# A nanobody against Tail protein X, edit by edit

The surface covered by our starting nanobody lay on Tail protein X from Chryseobacterium sp. 7. It took in the exposed edge of a strand near the N terminus and a largely hydrophobic patch beside it.

The target sequence: MADTIQYITQDGERWDSISWKMYGTVREIPRLISANPQVPISERLKAGTVLVVPVLESYNLKTDKDQLPPWKQ

The starting nanobody: QVQLQESGGGLVQAGGSLRLSCAASERLSSLNAMGWFRQGPGKEREFAAAISLTEPLLYYADSVKGRFTISRDNDKNTVYLQMNSLKPDDTAVYYCAASRRTDFFRYSREEAYDYWGQGTQVTVSS

Every structure and outcome here was computed by a prediction model rather than measured, and real binding may differ. Numbering runs sequentially along each chain, without an antibody scheme. Each step began from the best design so far, the parent sequence.

## CDR2 and the strand edge

We began with Pro56Val and Leu58Val in CDR2, which together were predicted to impair binding severely. The original residues had formed backbone hydrogen bonds with target Ile8 and Gln6, respectively, pairing with the strand as neighbors do in a sheet. The variant could not be placed reliably on the target, and neither edit could be blamed alone.

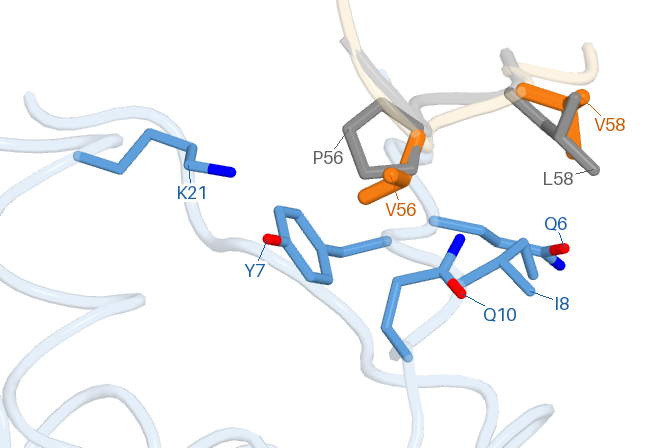
Pro56Val and Leu58Val overlaid on the parent's pose near target Gln6, Tyr7 and Ile8, with old side chains gray, new ones orange and target residues blue. In every panel, a dashed line is a polar contact in that particular model; the text counts only contacts that most of the models share.

Next door, Tyr59Trp was predicted to impair binding. Either ring rested on target Ile5, but with tryptophan, binder Phe105 lost target Tyr23 and Val53, and binder Asp62 lost target Ala2. The larger ring may have nudged other residues out of place, and tyrosine stayed.

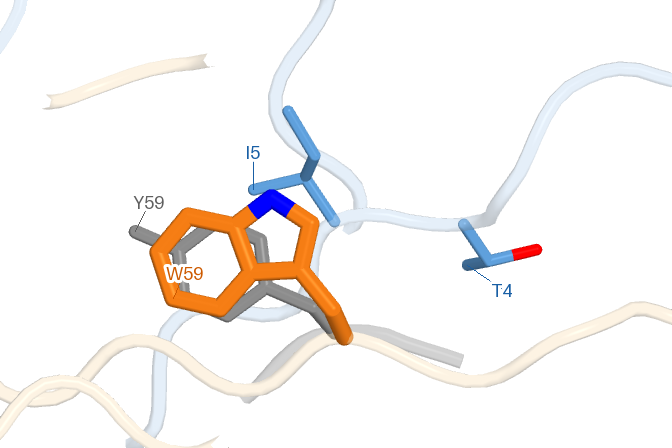
Tyr59Trp beside target Thr4 and Ile5.

## CDR3 and the hydrophobic patch

In CDR3, Thr102Val left predicted binding about the same. Threonine had no lasting contact with the target, and the similarly sized valine only grazed target Lys72, so little seemed to be at stake. The edit was not kept.

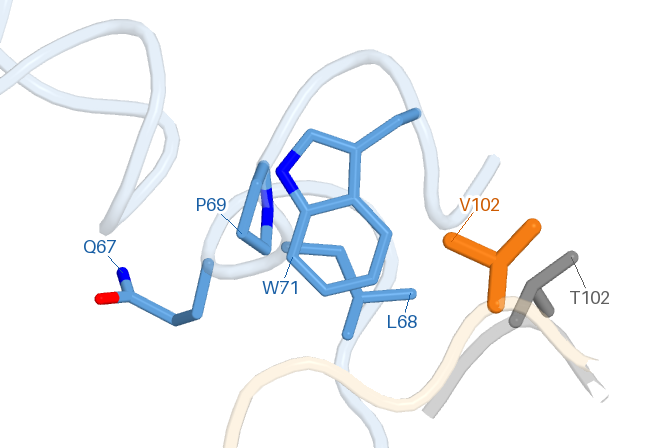
Thr102Val with target Gln67, Leu68, Pro69 and Trp71.

Phe104Leu was predicted to improve binding and entered the parent sequence. Both side chains lay against Met22 in a target helix, so the contacts alone did not explain the gain. Perhaps the smaller leucine fitted more easily while remaining hydrophobic enough to suit methionine.

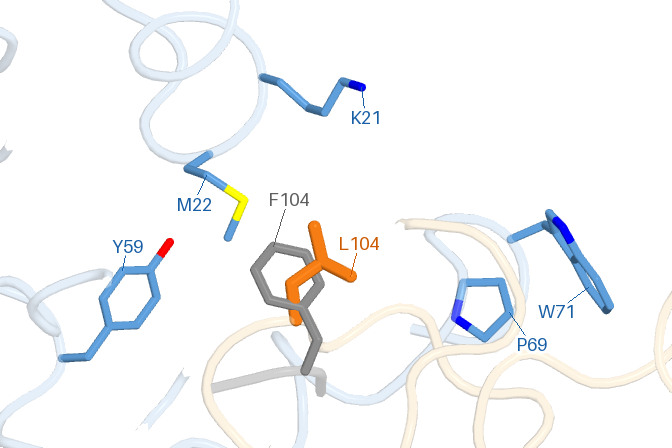
Phe104Leu with target Lys21, Met22 and Trp71.

The next step paired Thr102Ser with Ser108Asn, and a predicted improvement in binding carried both forward. Binder position 102 still had no settled partner, while asparagine touched and hydrogen-bonded to target Asp3 just as serine had. The longer amide might have met that carboxylate at a better angle, but this step could not separate the two edits.

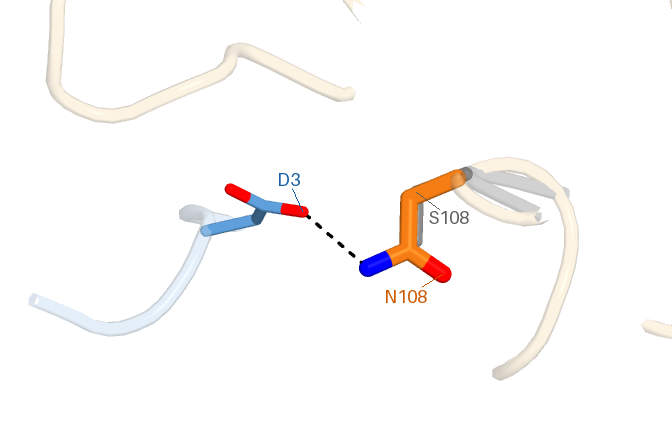
Ser108Asn beside target Asp3.

## Along the target's N terminus

Back in CDR2, Pro56Gly was predicted to impair binding greatly and was dropped. Proline had nestled against target Tyr7 and Ile8, with a backbone hydrogen bond to the latter. Glycine merely brushed target Gln6, although binder Leu57 gained target Ile5. Proline's ring probably supplied both a packing surface and a backbone held ready for pairing.

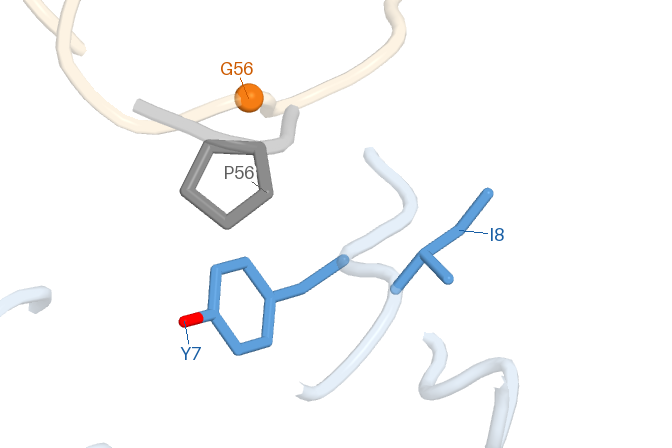
Pro56Gly beside target Tyr7 and Ile8.

With Asn108Gly in CDR3, the prediction was impaired binding, so asparagine remained. Its hydrogen bond and packing with target Asp3 gave way to a faint touch on target Ala2, and binder Asp62 lost target Met1. This suggested that a polar side chain reaching the aspartate was useful.

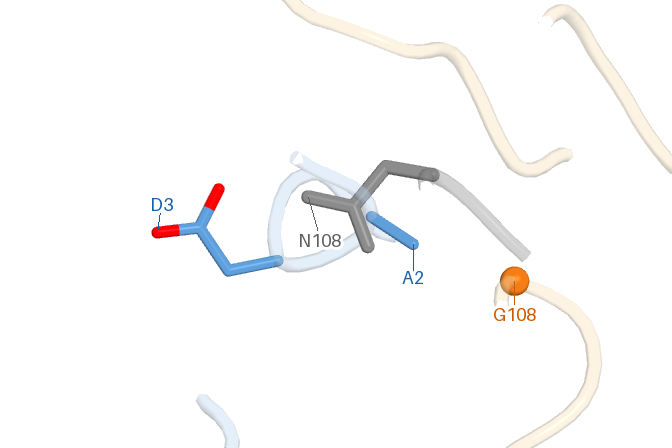
Asn108Gly near target Ala2 and Asp3.

Ser102Asp with Asn108Ser was also predicted to impair binding, and neither was retained. Binder position 102 stayed unengaged, serine at 108 preserved the contacts with target Asp3, and binder Asp62 gained target Ala2. These contacts offered no clear reason for the decline.

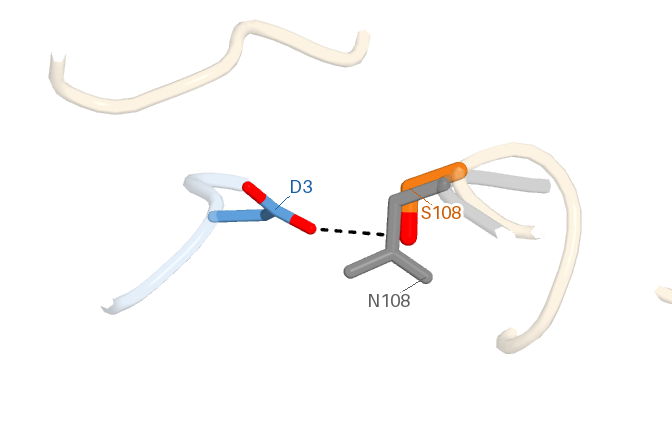
Asn108Ser beside target Asp3.

## CDR3 and the target's C-terminal stretch

Asp103Phe was predicted to improve binding and joined the parent sequence. Where aspartate had found no stable partner, phenylalanine lay against target Asp64, Asp66, Gln67 and Leu68. Binder Arg101 now reached target Asp66, and binder Ser102 gained packing and a backbone hydrogen bond with target Lys65, though binder Asn108 lost its packing on target Asp3. Removing a negative charge may have let this aspartate-bearing loop approach, with the ring offering a broad face to settle against.

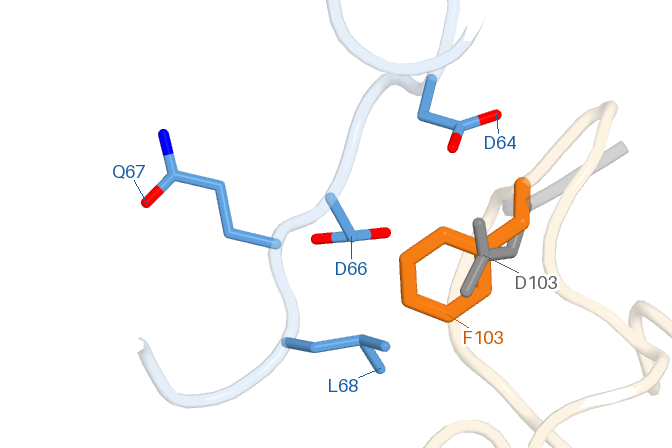
Asp103Phe among target Asp64, Asp66, Gln67 and Leu68.

Then came Phe103Asp with Leu104Pro, a pair predicted to impair binding and set aside. The binder shifted: aspartate only skimmed target Trp71, and proline leaned on that tryptophan in place of leucine's target partners, Met22, Thr63 and Asp64. Binder Arg101 and Ser102 lost the contacts they had just gained. Either the restored charge or proline's constrained backbone could have contributed.

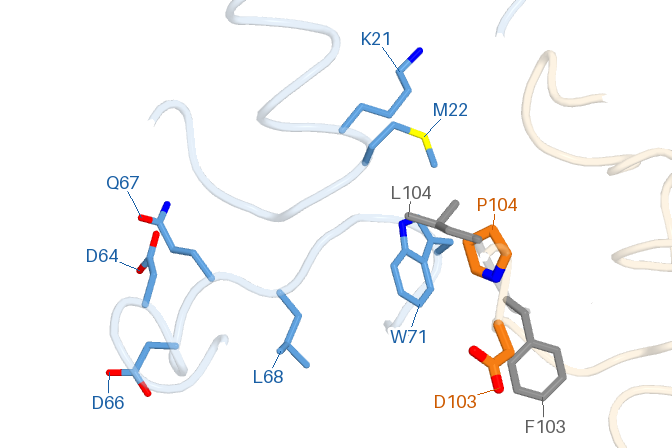
Phe103Asp and Leu104Pro with target Met22, Asp64, Asp66, Leu68 and Trp71.

## Across both binding loops

Pro56Ile and Leu104Met, one edit in each loop, were predicted to impair binding sharply. No dependable complex emerged to show what became of proline's pairing with target Ile8 or leucine's contact with target Met22. The earlier glycine result made the loss of proline a plausible cause, but methionine was never tested alone.

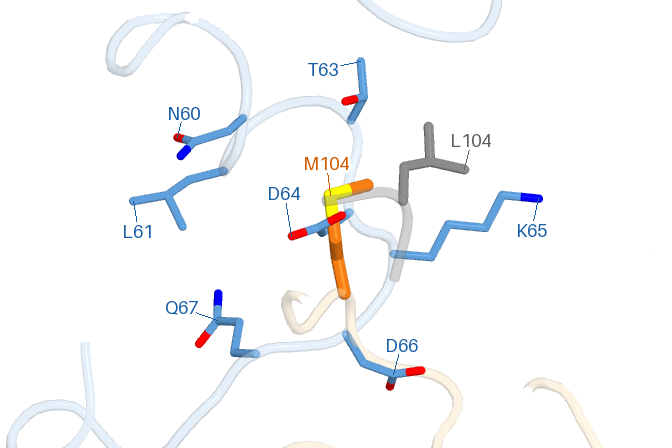
Leu104Met overlaid on the parent's pose near target Leu61, Thr63 and Asp64.

Arg101Tyr in CDR3 made no appreciable difference to predicted binding, and the parent sequence stood. Tyrosine kept arginine's contact with target Asp66 and added target Leu68 and Pro69, while binder Glu111 and Asp114 gained bonds to target Lys72. However, binder Phe103 lost target Gln67, and binder Arg106 lost target Leu68 and Gln73. The gains and losses may have cancelled.

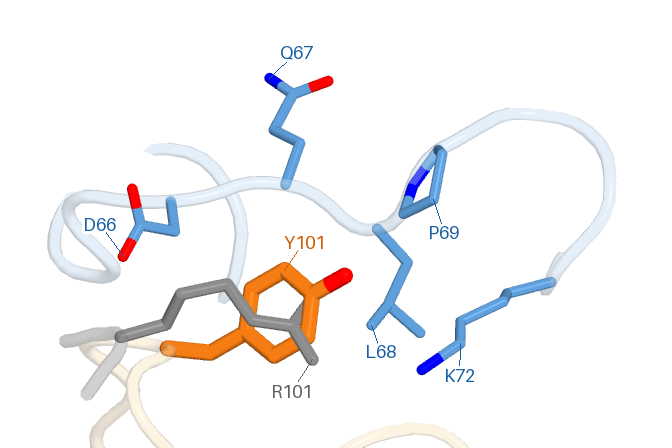
Arg101Tyr with target Asp66, Leu68, Pro69 and Lys72.

For Leu57Arg in CDR2, the model predicted a large impairment of binding. Leucine had touched both target Tyr7 and Met22, bridging strand and helix, whereas the variant had no trustworthy placement. A long, charged side chain was presumably hard to accommodate on that hydrophobic surface, and leucine stayed.

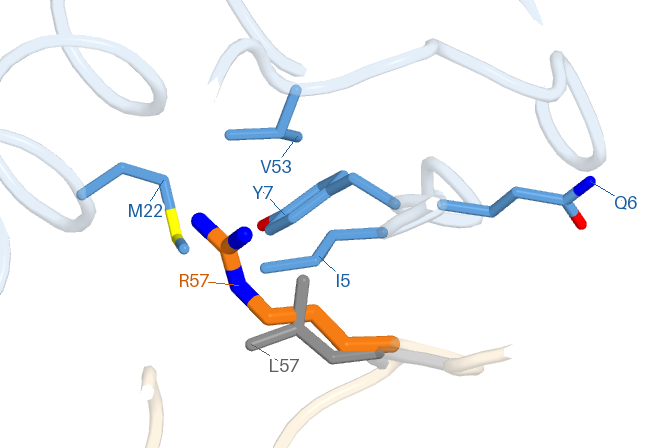
Leu57Arg overlaid on the parent's pose near target Ile5, Tyr7, Met22 and Val53.

Leu104Gln was likewise predicted to impair binding heavily and was discarded. Glutamine still touched target Met22 and added a hydrogen bond to the backbone of target Lys21, but gave up leucine's contacts with target Thr63 and Asp64. Binder Ser102 also let go of target Lys65, and binder Glu55 lost its packing on target Lys21. The new bond apparently could not repay the cost of putting a polar amide where leucine had fitted.

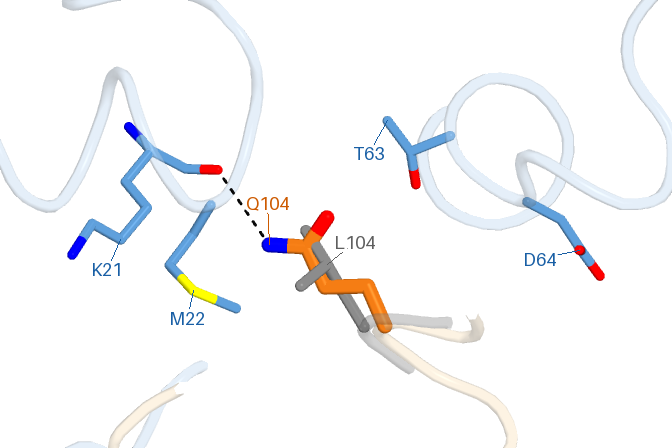
Leu104Gln with target Lys21, Met22, Thr63 and Asp64.

Combining Ser102Leu with Phe105Ala brought a steep predicted impairment of binding, with no credible arrangement of the complex. Serine had made backbone hydrogen bonds with target Lys65 and Asp66, while phenylalanine had sat among target Ile5, Met22, Tyr23, Val53, Val55 and Asn60. Shrinking that ring to a methyl group probably left the hydrophobic patch uncovered, although the leucine may have contributed too.

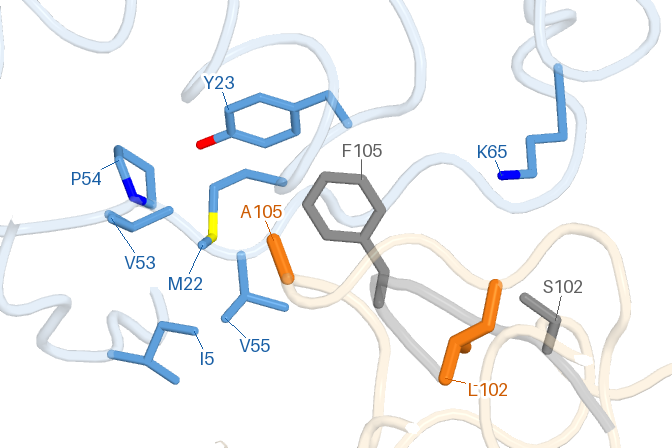
Ser102Leu and Phe105Ala overlaid on the parent's pose near target Ile5, Met22, Tyr23, Val53 and Lys65.

Arg106Asn, also in CDR3, was predicted to impair binding severely. Arginine had formed a salt bridge with target Asp64, hydrogen-bonded to target Gln73 and lain along target Leu61 and Leu68. Asparagine held none of these, presumably because it lacked both the reach and the charge. Binder Arg101 also lost target Asp66, and contacts around the target's N terminus were reshuffled.

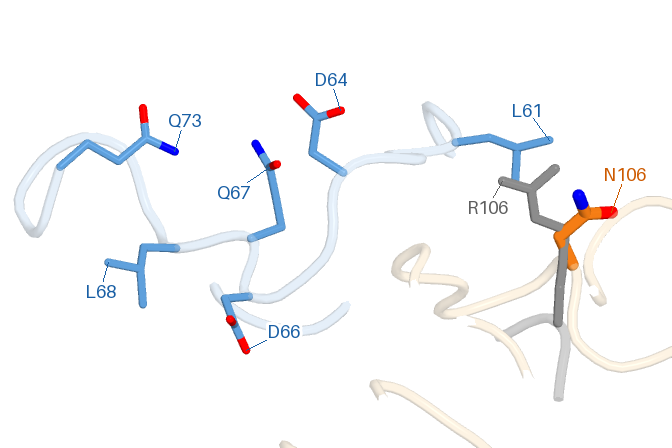
Arg106Asn with target Leu61, Asp64, Leu68 and Gln73.

## The whole interface

The best design overall carried Thr102Ser, Asp103Phe, Phe104Leu and Ser108Asn. It was predicted to bind far better than the start, with a confidently modelled interface.

Its sequence: QVQLQESGGGLVQAGGSLRLSCAASERLSSLNAMGWFRQGPGKEREFAAAISLTEPLLYYADSVKGRFTISRDNDKNTVYLQMNSLKPDDTAVYYCAASRRSFLFRYNREEAYDYWGQGTQVTVSS

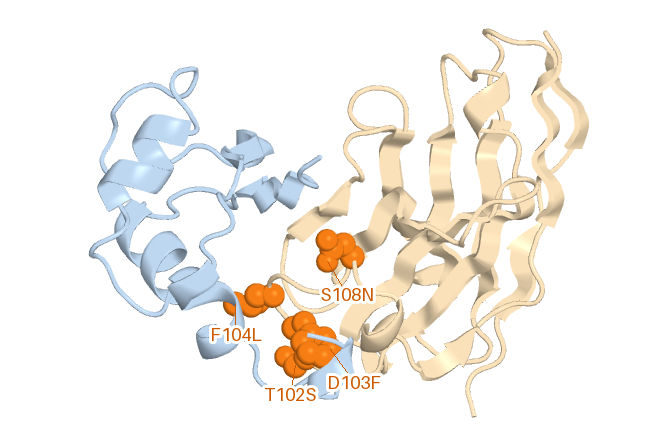
The final complex, with the target pale blue, the binder pale orange and side chains that differ from the start as orange spheres.

So what did this target want? Along its strand edge, the predictions favored backbone pairing through binder Pro56, Leu58 and Tyr60, with hydrophobic Leu57 reaching toward the helix. On the hydrophobic patch, they favored leucine at binder position 104 beside the ring of Phe105, although that ring was never tested alone. Toward the target's C terminus, they favored an aromatic residue at binder position 103 and a long, positive one at 106. A hydrogen-bonding side chain at binder position 108 suited target Asp3.

The predictions argued against replacing the binder's Pro56, putting arginine at 57, enlarging 59 to tryptophan, placing glutamine at 104, or cutting back the side chains at 106 and 108. They gave no reward for new contacts that displaced an established grip on the target's C-terminal stretch.